Substitutions in a minibinder against a Bacteroidaceae DUF1036 protein

The target was a DUF1036 domain-containing protein from Bacteroidaceae, and the sequence used may represent one domain of it. The site comprised several strands, neighboring helices bearing lysine and arginine, and a loop containing glycines and aromatic residues.

Target sequence: MKSTIIEGVEYKLTPIKKENKTVALFILTMPKNNSWNGKWTGEGNLYAYSQVAFRRGKPIYSNLKEGNFYYDFGDGWVANVEVRYVTPSESKKIMRKSKGFCGYTWMCDEIMKLGRIRTVTERRADNVQTT

Starting 94-residue minibinder: MSLDDLVKVLKKLKKLMKAKGVKNFAESIEEFIEIIKDDKIDPEKKKKYIIHSLKDIIKRLDFIVEFDDDFNDDEKKKLDETIDFFEEIIKELQ

Here is the predicted structure of the unmutated complex.
Amino acid sequence: MKSTIIEGVEYKLTPIKKENKTVALFILTMPKNNSWNGKWTGEGNLYAYSQVAFRRGKPIYSNLKEGNFYYDFGDGWVANVEVRYVTPSESKKIMRKSKGFCGYTWMCDEIMKLGRIRTVTERRADNVQTT
Amino acid sequence: MSLDDLVKVLKKLKKLMKAKGVKNFAESIEEFIEIIKDDKIDPEKKKKYIIHSLKDIIKRLDFIVEFDDDFNDDEKKKLDETIDFFEEIIKELQ
Repeated sequence: MKSTIIEGVEYKLTPIKKENKTVALFILTMPKNNSWNGKWTGEGNLYAYSQVAFRRGKPIYSNLKEGNFYYDFGDGWVANVEVRYVTPSESKKIMRKSKGFCGYTWMCDEIMKLGRIRTVTERRADNVQTT
Repeated sequence: MSLDDLVKVLKKLKKLMKAKGVKNFAESIEEFIEIIKDDKIDPEKKKKYIIHSLKDIIKRLDFIVEFDDDFNDDEKKKLDETIDFFEEIIKELQ
């Protein structure tokens, strides 16, 4: 990467900053008409969650991968979490648009820890008080 | 600690987020405050809602502290203190 100095400040000859994609951005898409708390509908609102996924070039969560992760509530309702690796600047822009509160961020935690969302049956077998 | 103390801290956090242009988060904090103050909500459901909401807020504040350069060092220190306070509230509610 080439650089130059103007008035004592080093300037890069490429875009201002090249950042690594060290943040996992989770985009939550919830079932239609899922509004039991009255404040989240999935339509017209961005619900996102972000987590640092790499430090010093190494993954923090060994099971975390990009992709789409589906959860079937067992009653015909399905949630999707899309995971993308993004730069901190990209994550900052999206997170500033996010409403921020979603009762389903536990799905993001499971993806980080397990690399998948457990089924309803698996969650019941592991711990009846998983909420 | 009391829910009045939690509301006071949330109001300060809301003001900071609004001042930094994080308007949607500030709005969500205000909605959270309204739910905390609503005496018609079942106390056990409200407690669970508060715990889950604070956990989400903490994770978002951790991201801001690490990556958001629009917040200066003093502001980030206050956010770390706010995180510690929310963690204490969660422990008390559990």

All structures were computed, and each change was assessed as strengthening, weakening or maintaining binding by calculation rather than measurement. Each round modified the best design so far and was compared with it, and substitutions were carried forward only where stated.

Round 1 tested V22Q/D68T in the binder's loops. V22 had rested against target R96, and D68 had formed salt bridges with target K92 and R96. The variant was predicted to bind far worse and could not be reliably placed on the target. Loss of nonpolar contact, charge pairing or both may have been responsible.

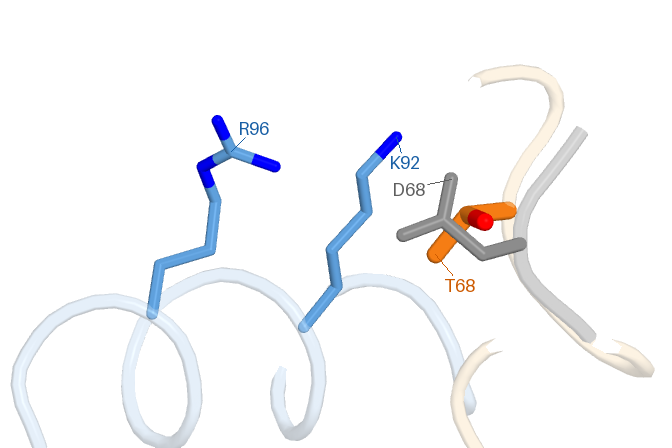
D68T near target K92 and R96, with the old side chain gray, the new one orange and target residues blue. In every panel, a dashed line is a polar contact in that particular model; the discussion ignores those that don't recur across predictions.

Round 2 introduced I29R/E31P into binder helix 2, where I29 had grazed target F101 and E31 target K99. Predicted affinity decreased sharply, and no dependable binding mode emerged. Since both contacts were marginal, proline within the helix or a charge replacing isoleucine may have disturbed the binder's fold.

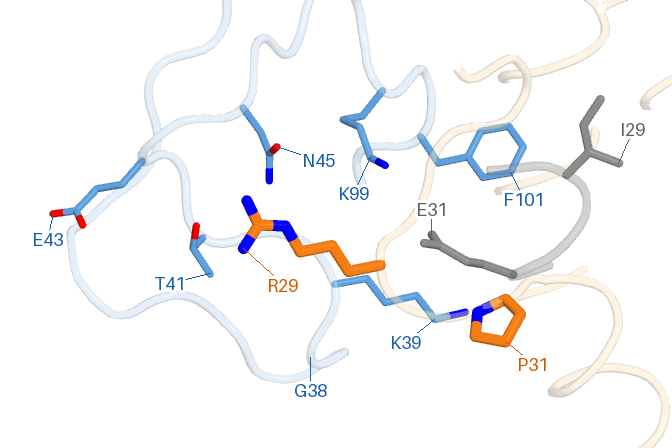
I29R/E31P overlaid on the earlier pose, with target residues including K99 and F101.

Round 3 combined I57S/D69T. I57, in helix 3, had packed against target F101, while D69 had only brushed target K92. The variant was expected to be a weaker binder, and its placement was uncertain. A small, polar serine probably covered the target's phenyl ring poorly.

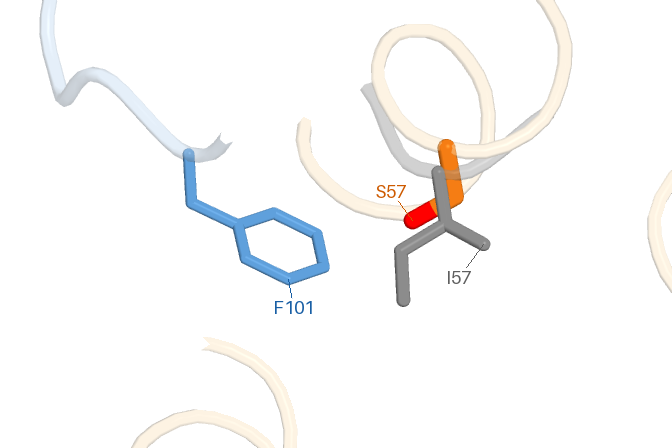
I57S beside target F101.

In round 4, E31Q/E66K/D70P replaced three acidic residues. E31 and E66 had lightly touched target K99 and V52, respectively, and D70 had paired with target K92 and R96. The variant was far inferior by the score, with no well-defined complex. Removing negative charge near basic target residues was a plausible cause, as was loop distortion by proline.

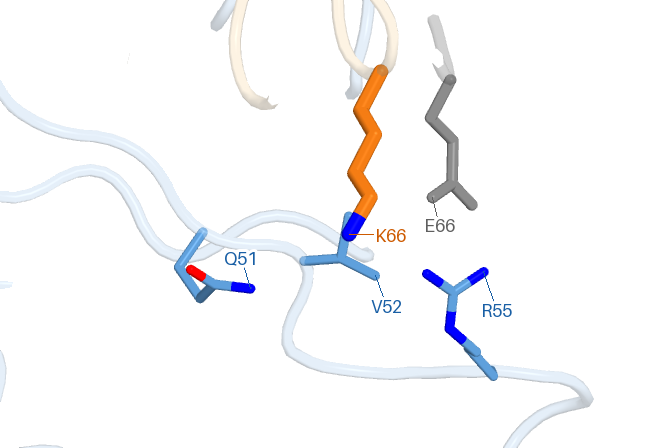
E66K overlaid on the earlier pose, near target Q51, V52 and R55.

Round 5 examined I35Q/R60V. I35 had grazed target K39, while R60 had lain against target M95 and hydrogen-bonded to its backbone. The pair was predicted to be neutral and was not retained. Q35 still grazed the lysine, and V60 kept the packing without the hydrogen bond. The binder shifted, losing polar links to target R96 and K99 but gaining contacts with target W106 and R55, which may have compensated.

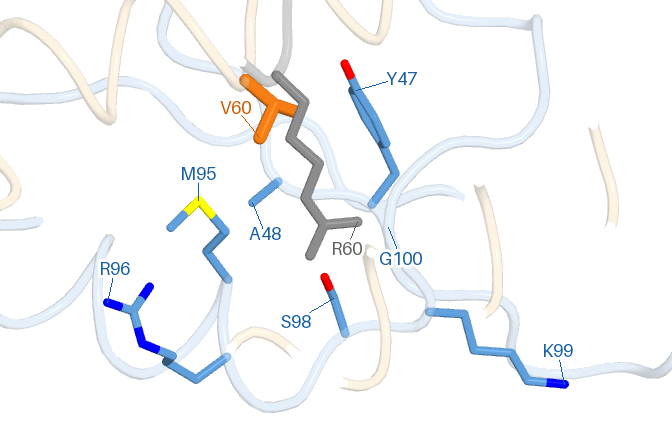
R60V among target residues including Y47, M95 and G100.

Round 6 tested D68T/F71I. D68 had paired with target K92 and R96, and F71 had made marginal contact with that arginine. Predicted affinity decreased greatly, leaving no reliable pose. The similar result in round 1 pointed to the loss of D68, although D68T was not isolated in either round.

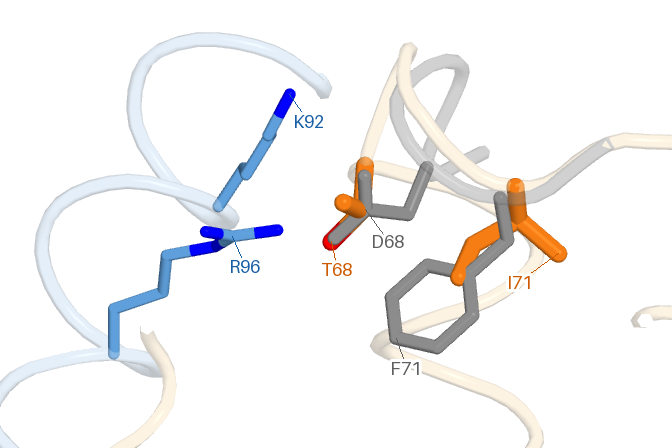
D68T/F71I overlaid on the earlier pose, beside target K92 and R96.

Round 7 introduced F63V/F67D/D70K. F63 had contacted target V23, S91 and K92, F67 had covered target V23, V52 and P88, and D70 had paired with target K92 and R96. The variant was predicted to bind worse, and its position was unresolved. Aspartate facing a nonpolar patch and lysine facing positive charges were both likely mismatches.

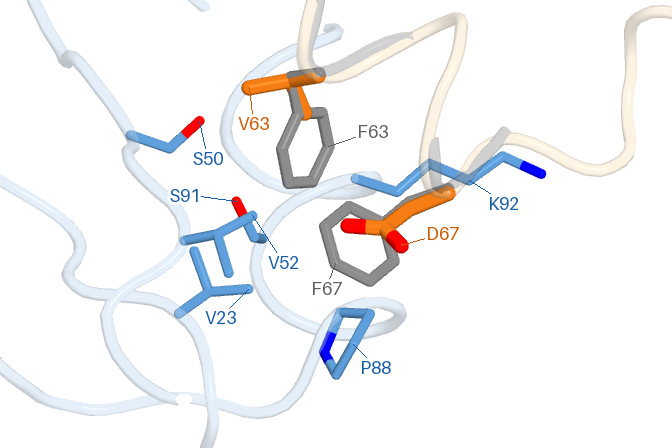
F63V/F67D overlaid on the earlier pose, with target residues including V23, V52 and P88.

Round 8 made K59M/R60Y in helix 3. K59 had touched target Y49 and formed a salt bridge with target D109, while R60 had engaged target M95. The variant was predicted to bind better and became the best design so far. M59 lay against target T105, and Y60 preserved the packing and backbone hydrogen bond at target M95 while also reaching target G100. Binder D62, I83 and D84 gained contacts with target R56. Together these gains may have outweighed the lost polar links to target D109, R96 and K99.

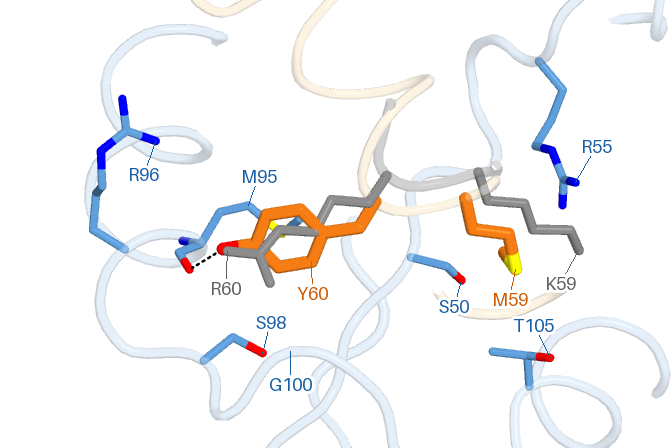
K59M/R60Y with target residues including M95, G100 and T105.

Round 9 tested F63Y/D68A. F63 had rested on target S91, K92 and M95, while D68 had touched target K92 and paired with target R96. The combination was predicted to be deleterious. Y63 added hydrogen bonds to target S91 and the backbone of target K92, but A68 made no persistent contact, again suggesting that the aspartate mattered.

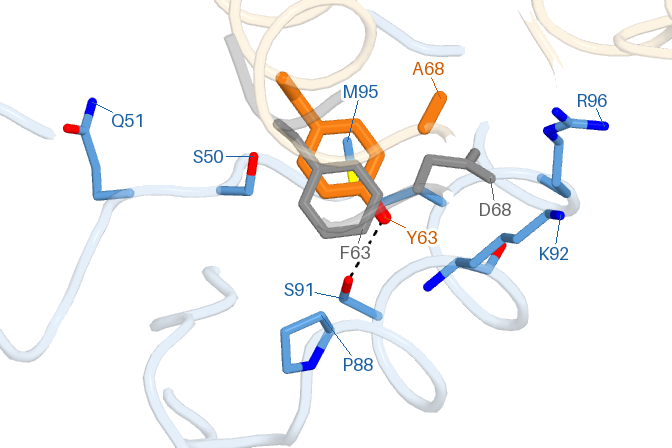
F63Y/D68A with target residues including S91, K92 and R96.

In round 10, the substitutions were S28N/F63G. S28 had touched target F101 and hydrogen-bonded to the backbone of target K99, and F63 had contacted target S91, K92 and M95. Predicted affinity increased, and both were carried forward. N28 bonded to the backbones of both target K99 and F101, whereas G63 only grazed target S50 and M95. Binder N24 and F25 gained contact with target K99, and binder K20 regained a backbone hydrogen bond to target R96. The added hydrogen bonding, or easier seating without the bulky ring, could have explained the gain.

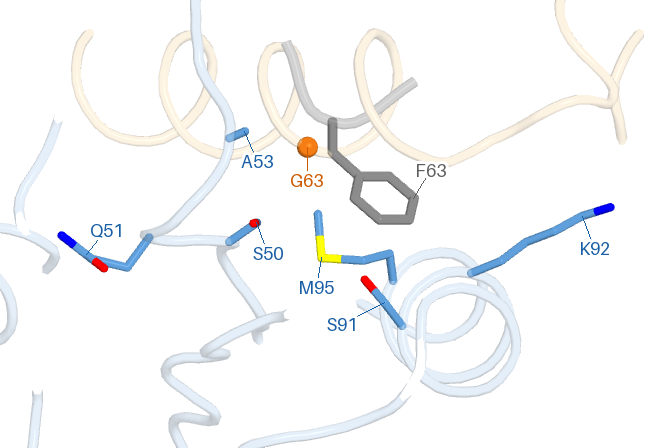
F63G with target residues including S50, S91 and M95.

Round 11 examined N28Y/F67N. N28 had bonded to the target backbone at K99 and F101, and F67 had covered target V23, S50 and V52. The variant was expected to be a much weaker binder and had no credible pose. Tyrosine may have been too large to reproduce the loop bonds, and asparagine too polar for the valines.

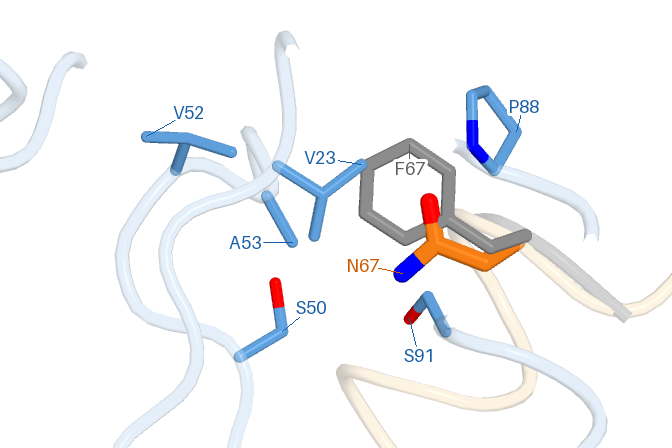
F67N overlaid on the earlier pose, with target residues including V23, S50 and V52.

Round 12, N28A/G63R/F67Y, altered the same two contact residues along with G63, which had brushed target S50 and M95. The set was predicted to be strongly deleterious, and no trustworthy complex was obtained. Alanine could not supply side-chain hydrogen bonds, and the larger residues may have crowded the target strands, but these effects were not separable.

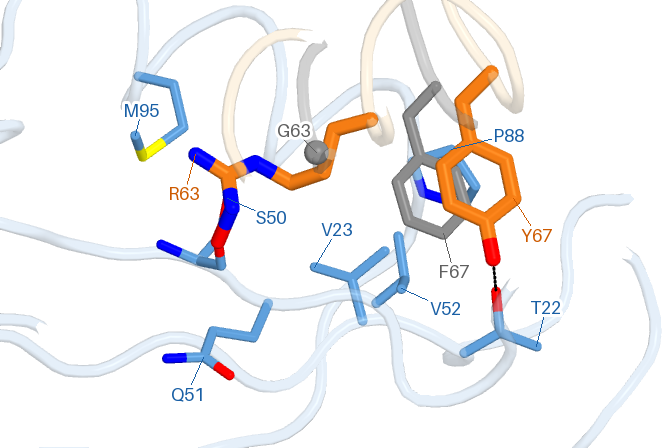
G63R/F67Y with target residues including V23, S50, V52 and M95.

Round 13 introduced N24P/H52Y. N24 had hydrogen-bonded to the backbone of target K97 and touched target K99, while H52 had scarcely reached target G103. The variant was superior by the score and became the best design so far. P24 packed against target K97 and K99, and Y52 against target G103, although binder D56 lost a hydrogen bond to target Y49. Proline may have suited the beginning of helix 2, and the tyrosine ring the exposed backbone at a glycine.

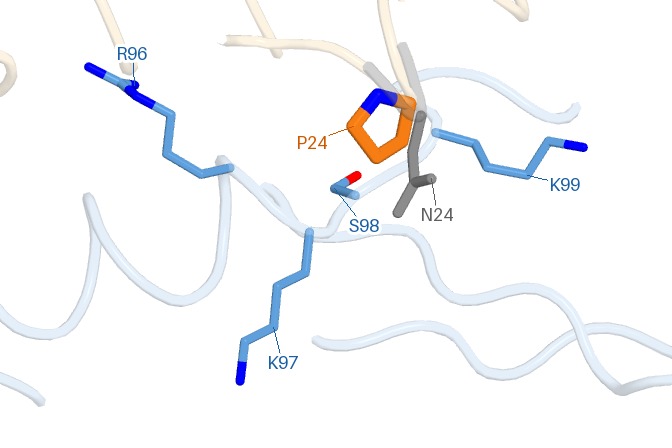
N24P beside target R96, K97, S98 and K99.

Round 14 tested G63F/F67Y. G63 had lightly touched target S50 and M95, and F67 had lain on target V23, S50 and V52. Predicted affinity decreased. The restored F63 contacted target S50, S91, K92 and M95, and Y67 contacted target V23, V52 and P88, but binder Y49 lost contact with target W36. Added bulk at one end of helix 3 may have compromised the fit at the other.

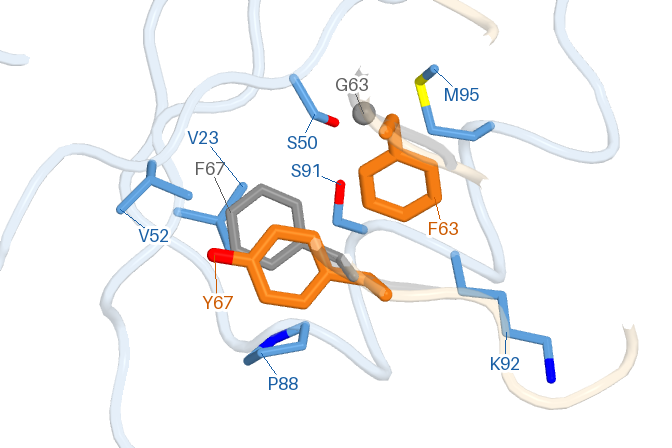
G63F/F67Y with target residues including V23, V52, S91 and M95.

Round 15 made K11E/D84E/I89M in helices 1 and 4, at positions that then had no persistent target contact. The set was predicted to be beneficial and was carried forward. The new residues also lacked stable contacts, so the interface did not explain the gain. Effects on helix stability or overall charge were possible.

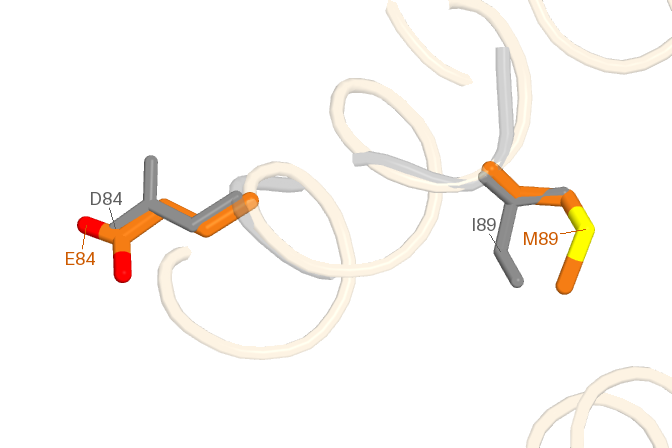
D84E/I89M, with no target residue close enough to be drawn.

Round 16 combined P24L/I57R. P24 had rested against target K97 and K99, and I57 against target F101. The variant was predicted to bind worse. L24 retained only target K97, while R57 still touched target F101. Binder F25 lost its backbone hydrogen bond with target S98 and its contact with target K99, and binder N28 lost its bond to target F101, suggesting a looser fit along the loop.

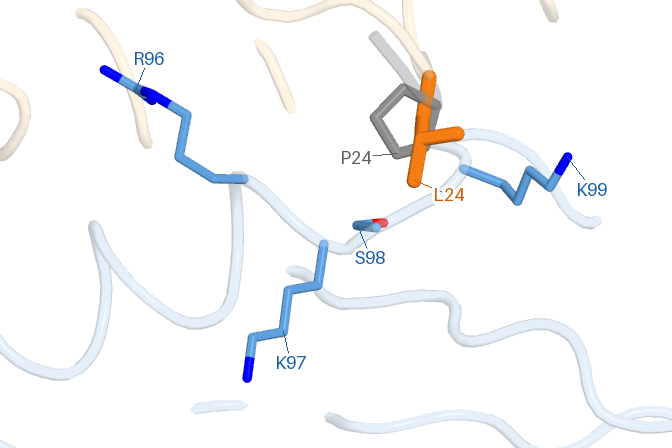
P24L beside target R96, K97, S98 and K99.

Round 17 examined N28A/Y60R. N28 had bonded to the target backbone at K99 and F101, and Y60 had contacted target Y49, M95 and G100. Predicted affinity decreased steeply. R60 hydrogen-bonded to the backbones of target M95 and G100, but A28 merely touched target F101, and binder P24 and F25 lost contacts with target K97 through K99. As in rounds 11 and 12, loss of the asparagine's hydrogen bonds was a likely contributor.

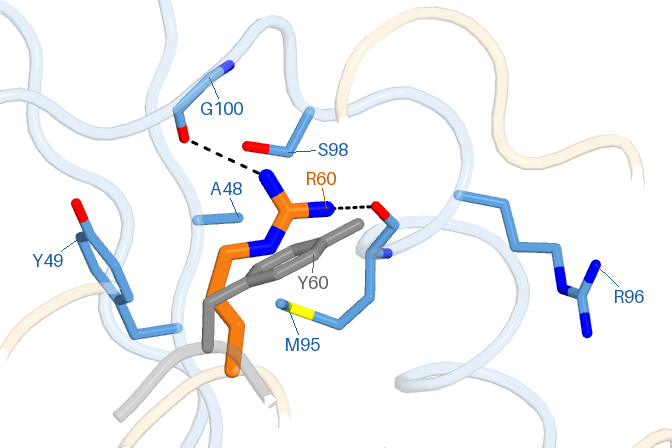
Y60R with target residues including Y49, M95 and G100.

Round 18 tested F25I/D56L. F25 had covered target K99, G100 and F101 and shared a backbone hydrogen bond with target S98. D56 had hydrogen-bonded to the target backbone from C102 through T105 and to that threonine's side chain. The variant was expected to be a far weaker binder. I25 kept the packing without the backbone bond, and L56 lay against target Y49, F101 and C108 with no hydrogen bonds. New packing here and elsewhere apparently could not replace the polar network.

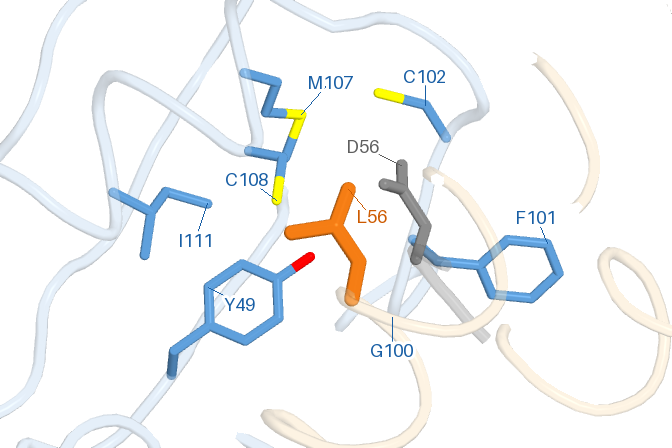
D56L with target residues including Y49, F101 and C108.

The best design overall came from round 15 and carried K11E/N24P/S28N/H52Y/K59M/R60Y/F63G/D84E/I89M. It was predicted to bind far better than the starting design, and its interface was modelled with confidence.

Final sequence: MSLDDLVKVLEKLKKLMKAKGVKPFAENIEEFIEIIKDDKIDPEKKKKYIIYSLKDIIMYLDGIVEFDDDFNDDEKKKLDETIEFFEEMIKELQ

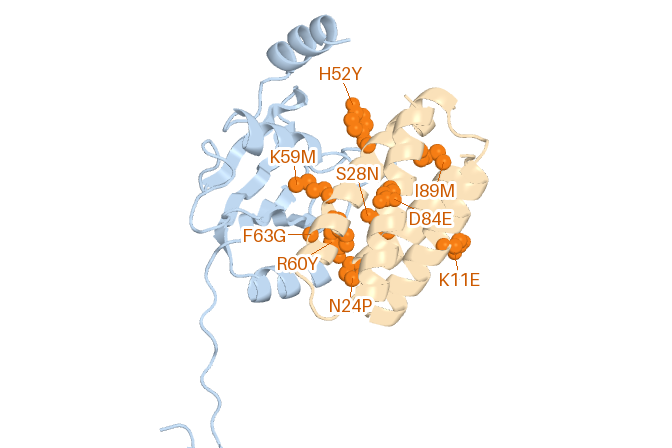
The final complex, with the target pale blue, the binder pale orange and side chains differing from the start as orange spheres.

Because substitutions were always tested in groups, preferences at single positions remained inferences. The predictions favored a binder that both hydrogen-bonded to the backbone of the target loop from S98 to T105 and covered its nonpolar surface. Short polar side chains at binder N28 and D56 supplied the bonds, while binder F25, F32 and I57 surrounded target F101, flanked by proline at binder position 24 and tyrosine at 52. Further along the binder, the favored arrangement was methionine at 59, tyrosine at 60 against target M95, glycine at 63, phenylalanine at 67 over target V23 and V52, and aspartates at 68 to 70 facing target K92 and R96.

The predictions disfavored variants that replaced binder N28 or D56, removed charge from the acidic loop, put more polar residues at 57 or 67, or placed proline in the middle of helix 2. Extra packing at the expense of hydrogen bonds to the target loop was predicted to be a poor exchange.